# Designing a minibinder against a Salinibacter response regulator receiver

The target was a secreted response regulator receiver from Salinibacter, possibly one domain of a larger protein.

Target sequence: MFMLSASSSSTSASSASLLLVDDDPVMQSFVSRLLAPDYDVAVVGEAEAALERLRRHRPDAILLDLNLPETDGHALLEQLQSSDGLDEIPVMVLSGRDGSDERVTSLRLGAQDHLNKPFNPEELQERLSLLL

Starting binder: MKIKVDFDGKIVEIDSDLNGYSAVKIKIDDNTFVNVNRAKDFILIQFSYDDGNIFFEQGGEYIDKEDFSEEHAKIIAEKYKEFKKKVEELLAQ

In silico complex, binder last:
Amino acid sequence: MFMLSASSSSTSASSASLLLVDDDPVMQSFVSRLLAPDYDVAVVGEAEAALERLRRHRPDAILLDLNLPETDGHALLEQLQSSDGLDEIPVMVLSGRDGSDERVTSLRLGAQDHLNKPFNPEELQERLSLLL
Amino acid sequence: MKIKVDFDGKIVEIDSDLNGYSAVKIKIDDNTFVNVNRAKDFILIQFSYDDGNIFFEQGGEYIDKEDFSEEHAKIIAEKYKEFKKKVEELLAQ
């Protein structure tokens, strides 16, 4: 007698770690709750805080909101891609601005994926699972 | 459950199930939108302004579906007024 369904998936034994870079407390709460069942989510609100945290802890992926205080989120993305050791971390961009130009720019700067807001939460989850 | 939210005189009805959609973008005026995302048990409401030069985005409310109520409609409307004030400040710069 074999319990394949009892194969508590190894995914439930350990969670991938994510860094959310987004200054909006409401979005921070929404994304953290949406993803917490499956991931260990850390949140920072500014590009400098993101870089400081990345120096101490490498997440399995970054969710990057382009609308950040003090800096253009594209600048952070570009800096991640030019930084030794950080350029290997997959980045999914979340953007409130519509248009193929924004998406092309993000992908050209090295983002692995790009989602427009408002997004389908299930689509975010599926695309994130494909990054990892 | 449905609530009606007053966005500066425009009354918008929001259903906690978004009439089956997972994401809705509601136009308030030429440059202003209310973005709603529906997860299984909770909803995100955000505001965005985009006139081609200035882009500004701010969260309005994060709501459990069980708590969807007229009190939250008032909170969302108040957050929208705060959002619009910030947009006006940005445009004045």

All structures and effects on binding were predicted by computer, and none was measured.

## Round 1: E61N+D64L

Binder E61 grazed target V26, and D64 formed a salt bridge with target R33. Predicted binding was greatly reduced. N61 remained peripheral, while L64 hardly reached the arginine, making the lost charge pair the likelier cause.

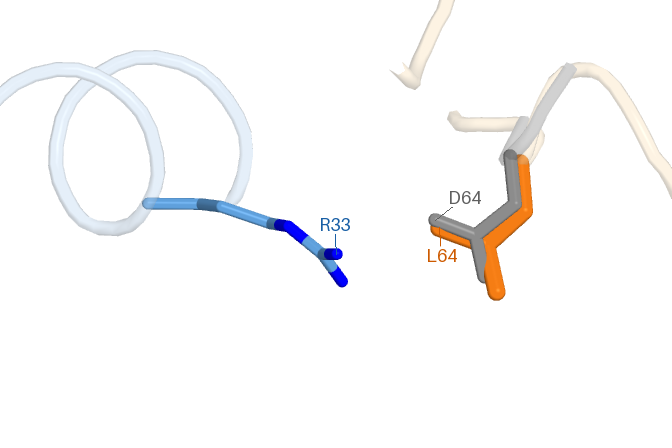
D64L beside target R33, with the old side chain gray, the new one orange and target residues blue. Dashes in these pictures mark polar contacts in a single prediction; a bond that most other predictions lack is treated as absent in the text.

## Round 2: V36S+Y62R

Binder V36 brushed target P118; Y62 lay against target S29, F30 and R33, hydrogen-bonding to the last. The variant ranked far worse, with no reliable placement on the target. An arginine facing target R33 may have been repelled, though serine could also have weakened the binder's strand.

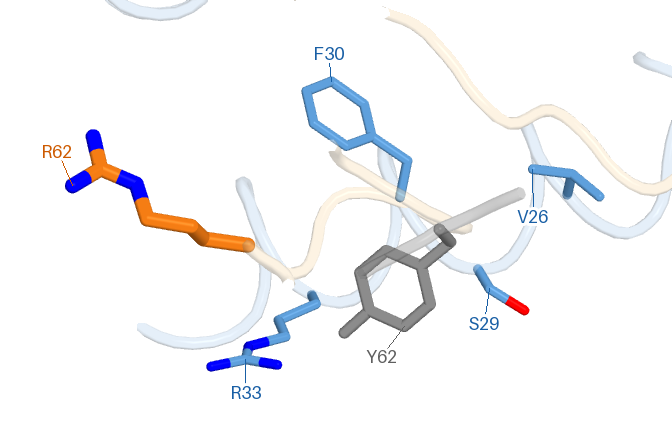
Y62R overlaid on the parent's pose, near target S29, F30 and R33.

## Round 3: F55Y+E57R+Y62H

Binder F55 packed against target N67, G96 and R97. E57 paired with target K117 despite lying near the acidic target D65, and Y62 covered target S29, F30 and R33. Predicted binding fell sharply, and the docking became uncertain. Repulsion between R57 and target K117 was one possible cause among several.

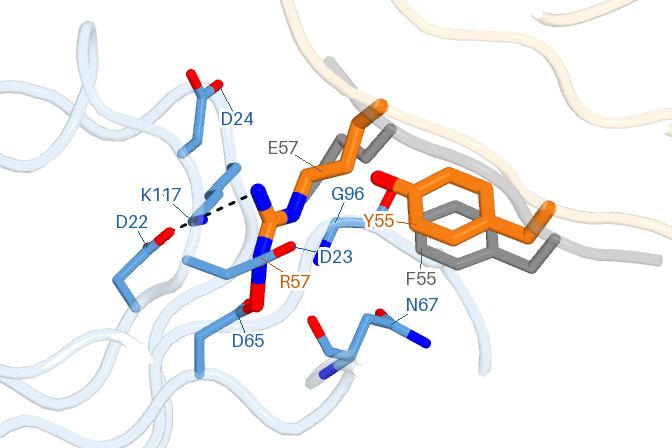
F55Y+E57R near target D65, N67, G96 and K117.

## Round 4: K25R+Y62L

Binder K25 formed a salt bridge with target D98 and touched target P118, while Y62 rested on target S29, F30 and R33. Predicted binding was improved, and this design became the parent. R25 kept both lysine contacts; L62 retained target S29 and F30 but released R33. The tyrosine's hydrogen bond thus seemed dispensable, with leucine supplying enough nonpolar surface.

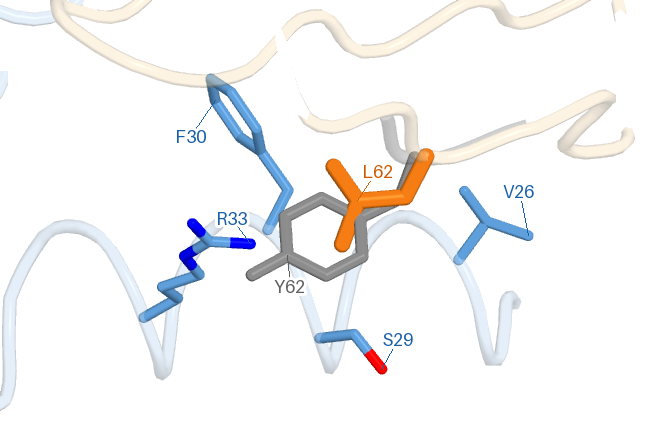
Y62L beside target V26, S29, F30 and R33.

## Round 5: F55T+Q58H

Binder F55 covered target N67, G96 and R97, whereas Q58 only skimmed target D24. This pair ranked far below the parent and gave no dependable pose. Threonine was perhaps too small and polar to replace the ring, although histidine may have contributed.

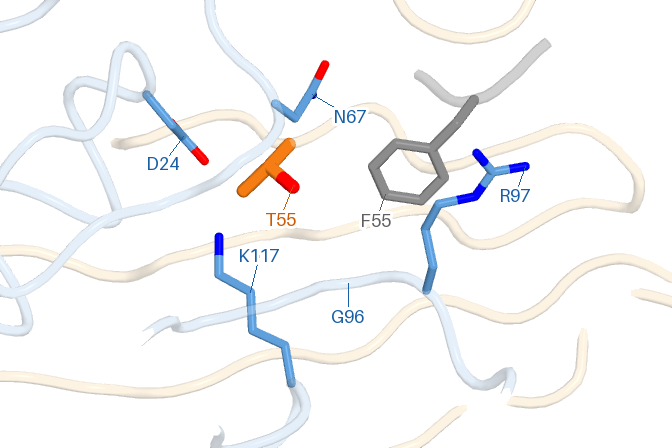
F55T overlaid on the parent's pose, near target N67, G96 and R97.

## Round 6: V36L+R38F+G52Y

Binder V36, R38 and G52 made glancing contact with target P118, P121 and R97, respectively. The variant was predicted to bind much worse and could not be placed reliably. Such faint contacts did not explain the loss; the larger nonpolar groups may have disturbed the binder itself.

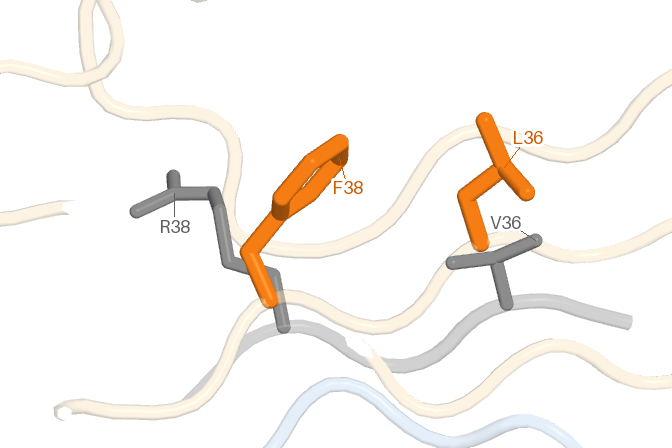
V36L+R38F, with no target residue close enough to be drawn.

## Round 7: L44I+D50P+D64N

Binder L44 packed against target V26, M27 and F30, while D50 and D64 formed salt bridges with target R97 and R33, respectively. Predicted binding dropped steeply. I44 lost target M27, P50 made no lasting contact, and N64 offered target R33 only a neutral hydrogen bond. Removing two charge pairs while thinning the packing plausibly explained the drop.

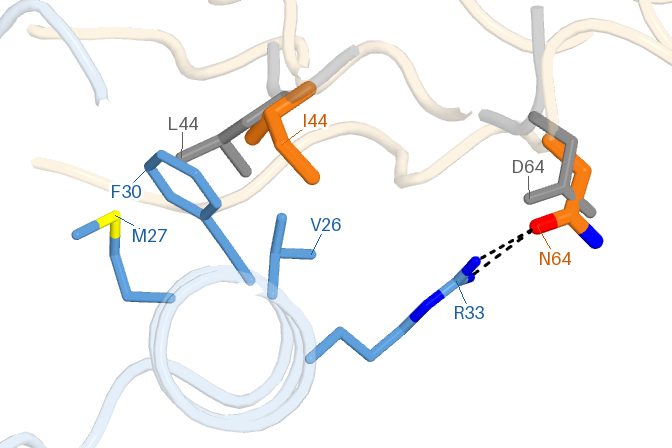
L44I+D64N near target V26, M27, F30 and R33.

## Round 8: L18K+R25K+N37Q

Binder L18 had no steady contact, and R25 engaged target D98 and P118. N37 touched target F30 and P118 and hydrogen-bonded to the target F119 backbone. The combination ranked better and became the parent.

K18 stayed clear of the target, and the restored K25 kept the salt bridge. Q37 preserved the hydrogen bond but left target F30. Binder Y21 gained target P121 and E122, and A39 traded target F30 for P121, while S22 and L44 lost some packing. The longer amide may have favored this shift, but no change was tested alone.

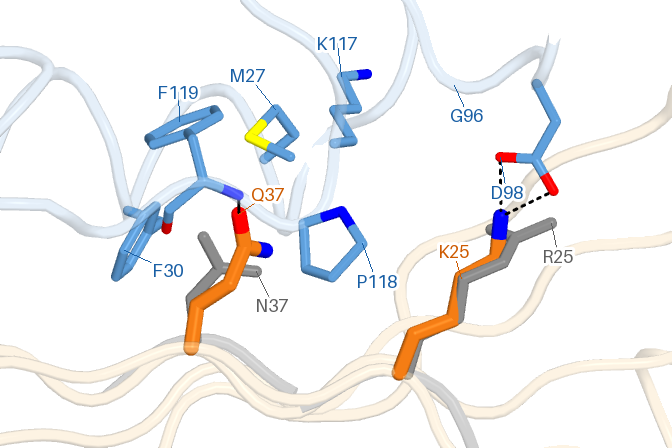
R25K+N37Q near target F30, D98, P118 and F119.

## Round 9: N35W+R38Y+E57Q

Binder N35 touched target P118, R38 grazed target P121, and E57 paired with target K117. Predicted binding was reduced. W35 spread across target G96, K117 and P118, Y38 stayed marginal, and Q57 lost the salt bridge. Binder A39 and L44 also lost target P121 and M27, so the bulky tryptophan may have altered the fit.

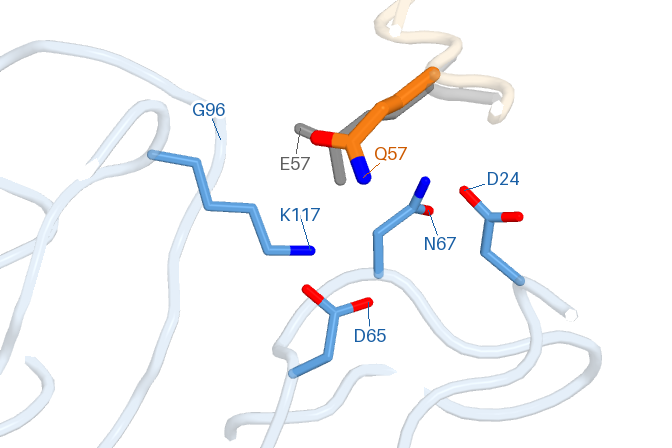
E57Q near target D65, N67, G96 and K117.

## Round 10: Y21G+F55Y

Binder Y21 leaned on target P121 and E122, and F55 on target N67, G96 and R97. Predicted binding was essentially unchanged, so the parent stayed. Y55 kept the same partners. G21 made backbone hydrogen bonds to target N120 and E122, perhaps compensating for the missing ring.

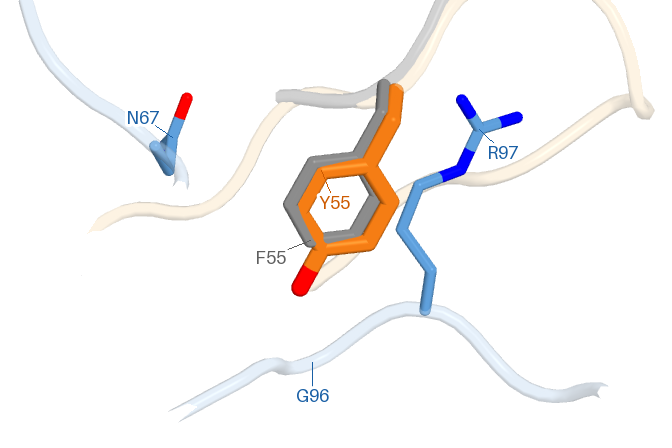
F55Y against target N67, G96 and R97.

## Round 11: Y21R+L44V+G59M

Binder Y21 contacted target P121 and E122, L44 contacted target M27 and F30, and the G59 backbone hydrogen-bonded to target D24. The result ranked much worse. R21 made no steady contact, and V44 kept only target F30. M59 retained the hydrogen bond and pressed against target D24, V26 and M27, possibly crowding a spot suited to glycine.

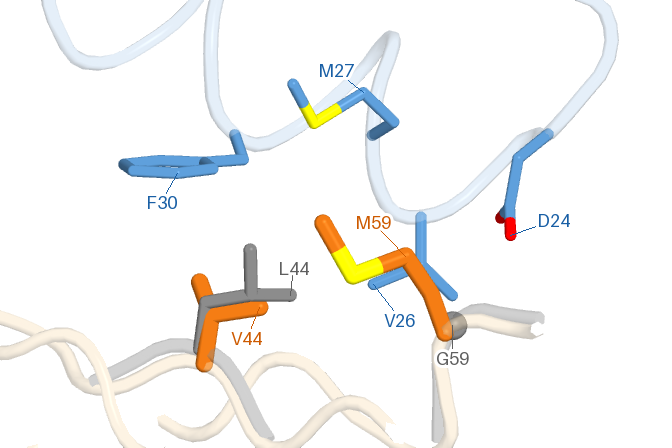
L44V+G59M near target D24, V26, M27 and F30.

## Round 12: F55Y+E57S

Binder F55 sat against target N67, G96 and R97, and E57 lay between target K117 and D65. The variant ranked about level with the parent, which was retained. Y55 again preserved the packing, while S57 merely brushed target N67. The salt bridge appeared expendable, perhaps because repulsion from target D65 had offset its benefit.

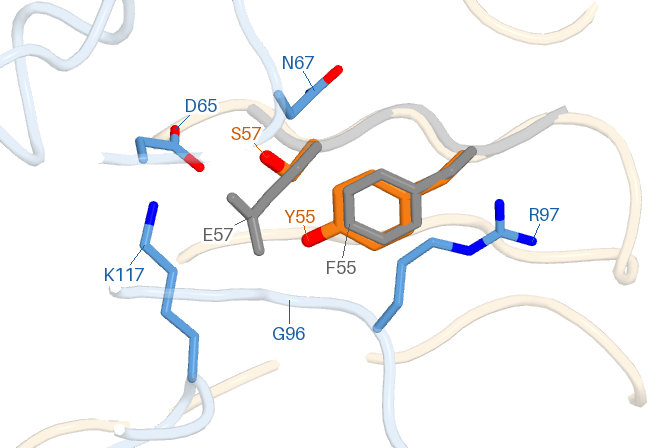
F55Y+E57S near target D65, N67, R97 and K117.

## Round 13: R38K+L44E

Binder R38 skimmed target P121, and L44 packed against target M27 and F30. Predicted binding hardly moved, and neither change was kept. K38 remained marginal, while E44 lay on target V26 and F30 despite approaching the acidic target D24. Glutamate, like leucine, lacks a branch at the beta carbon, so shape may have mattered more than polarity.

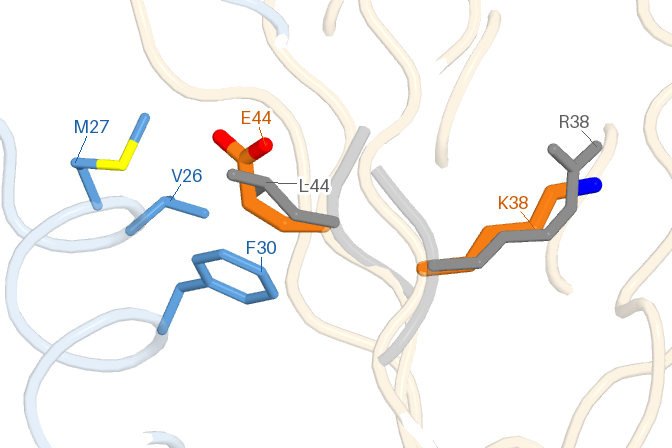
R38K+L44E, shown with target V26, M27 and F30.

## Round 14: V24A+A39V

Binder V24 grazed target P118, and A39 rested on target P121. Predicted binding was strongly reduced. A24 lost contact, and V39 added target F30, but binder A23 and N35 lost their packing against target F119 and P118. Valine may have wedged the surfaces apart, or alanine may have weakened the binder's sheet.

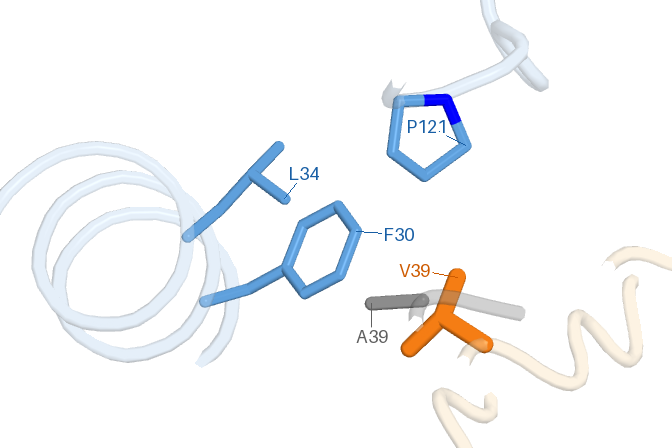
A39V beside target F30, L34 and P121.

## Round 15: F55I+Q58R+E61D

Binder F55 covered target N67, G96 and R97; Q58 and E61 lightly touched target D24 and V26. The design ranked roughly equal to the parent and did not replace it. I55 packed against target N67 and R97, adding a backbone hydrogen bond to N67. R58 formed a salt bridge with target D23, and D61 stayed peripheral. A ring at 55 seemed optional, at least in this combination.

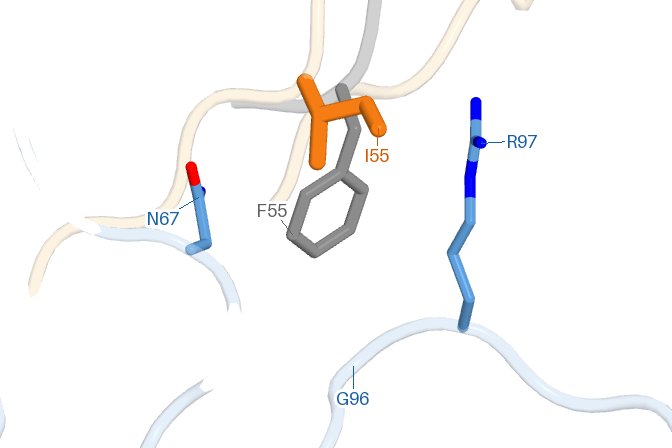
F55I near target N67, G96 and R97.

## Round 16: E57L+D64Q

Binder E57 and D64 formed salt bridges with target K117 and R33, respectively. This variant was predicted to bind far worse, and its position was uncertain. Since serine had been tolerated at 57, suspicion fell on the neutralized 64, although leucine among charged target residues could also have been costly.

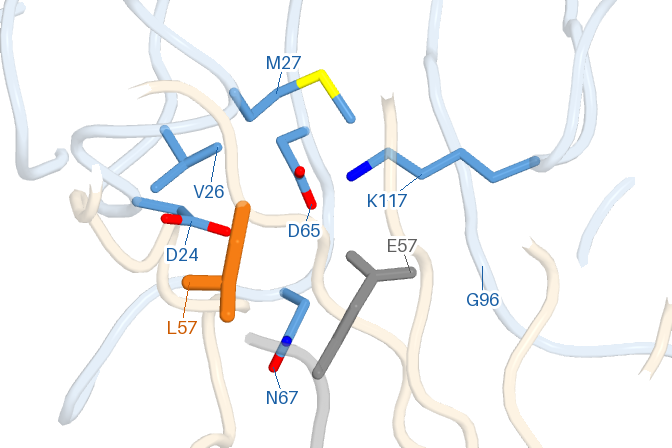
E57L overlaid on the parent's pose, near target D24, D65 and K117.

## Round 17: Y21Q+S22D+D64E

Binder Y21 packed against target P121 and E122, S22 brushed target N120 and P121, and D64 paired with target R33. Predicted binding was about the same, leaving the parent in place. Q21 lost contact, and binder D22 touched only lightly. E64 preserved the salt bridge, suggesting that charge mattered more than length there.

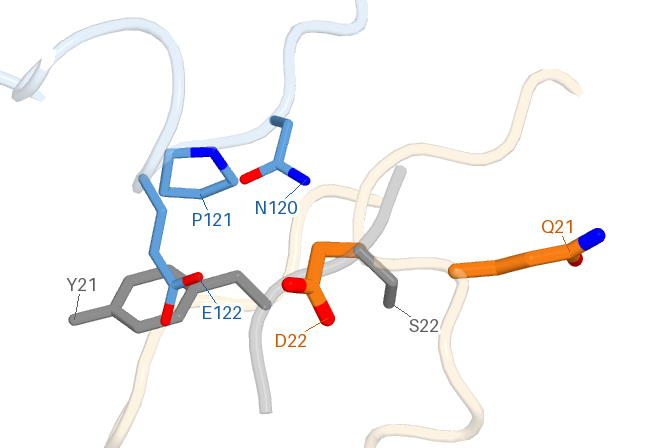
Y21Q+S22D near target N120, P121 and E122, with the parent overlaid on the new pose.

## Round 18: S22I+Q37M+A39M

Binder S22 skimmed target N120 and P121, Q37 touched target P118 and hydrogen-bonded to the target F119 backbone, and A39 met target P121. The variant ranked worse. I22 lost contact, M37 packed against target F30, P118 and F119, and M39 added target L34. The extra packing apparently failed to repay the lost hydrogen bond, or crowded the site.

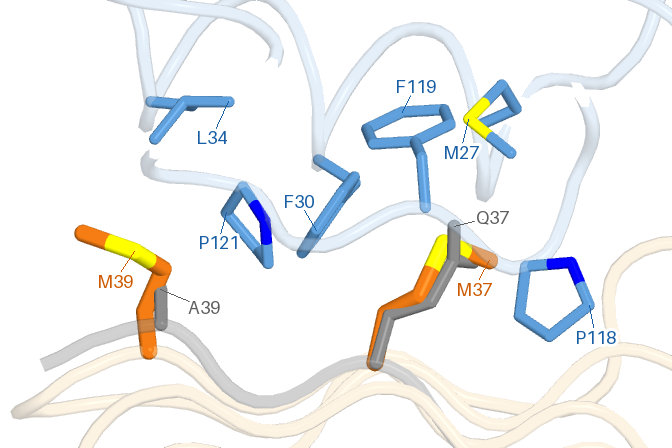
Q37M+A39M near target F30, L34, P118, F119 and P121.

## Round 19: G59E+G60Y

Binder G59 hydrogen-bonded through its backbone to target D24, and G60 grazed target V26. Predicted binding declined. Y60 stayed marginal, while E59 lost the hydrogen bond and pressed against target D24, V26 and M27. Crowding was again plausible, here compounded by two neighboring acids.

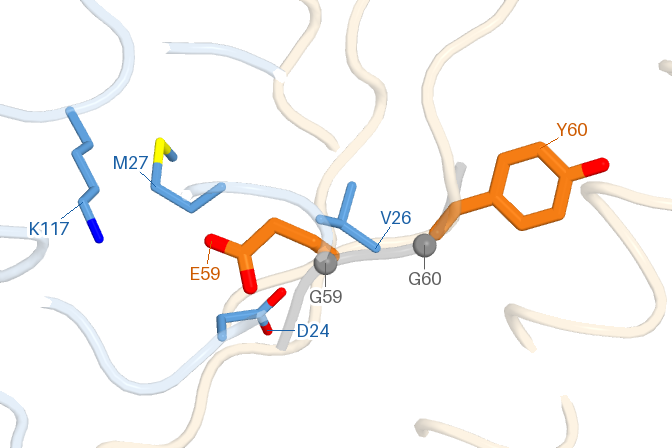
G59E+G60Y near target D24, V26 and M27.

## What this target wants from a binder

The best design came from round 8 and carried L18K+N37Q+Y62L relative to the start. It was predicted to bind far better, with a confidently modelled interface.

Final binder: MKIKVDFDGKIVEIDSDKNGYSAVKIKIDDNTFVNVQRAKDFILIQFSYDDGNIFFEQGGELIDKEDFSEEHAKIIAEKYKEFKKKVEELLAQ

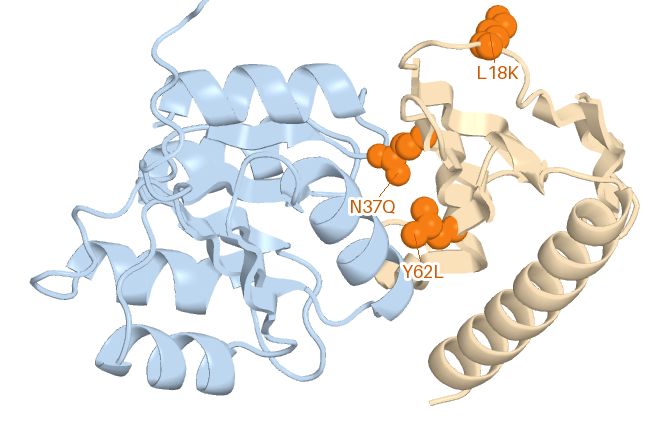
The final complex, with the target pale blue, the binder pale orange and side chains differing from the start as orange spheres.

The predictions favored a sheet that covered the target's nonpolar patches and met its charges. Binder F42, L44 and L62 packed around target F30, while A23, N35 and an amide at 37 lay against target P118, the amide also hydrogen-bonding to the F119 backbone. Binder 55 suited a sizeable, mostly nonpolar side chain beside target N67 and R97. A23 and F42 were never varied.

The favored charges were an acid at binder 64 for target R33, lysine or arginine at 25 for target D98 and, less certainly, aspartate at 50 for target R97. Binder 21 and 57 tolerated some substitutions despite their contacts.

The predictions argued against neutralizing binder 64, enlarging A39 or G59, replacing V36, beta-branching at 44, and placing arginine or histidine at 62. These cautions all came from combined changes, so each remains an inference.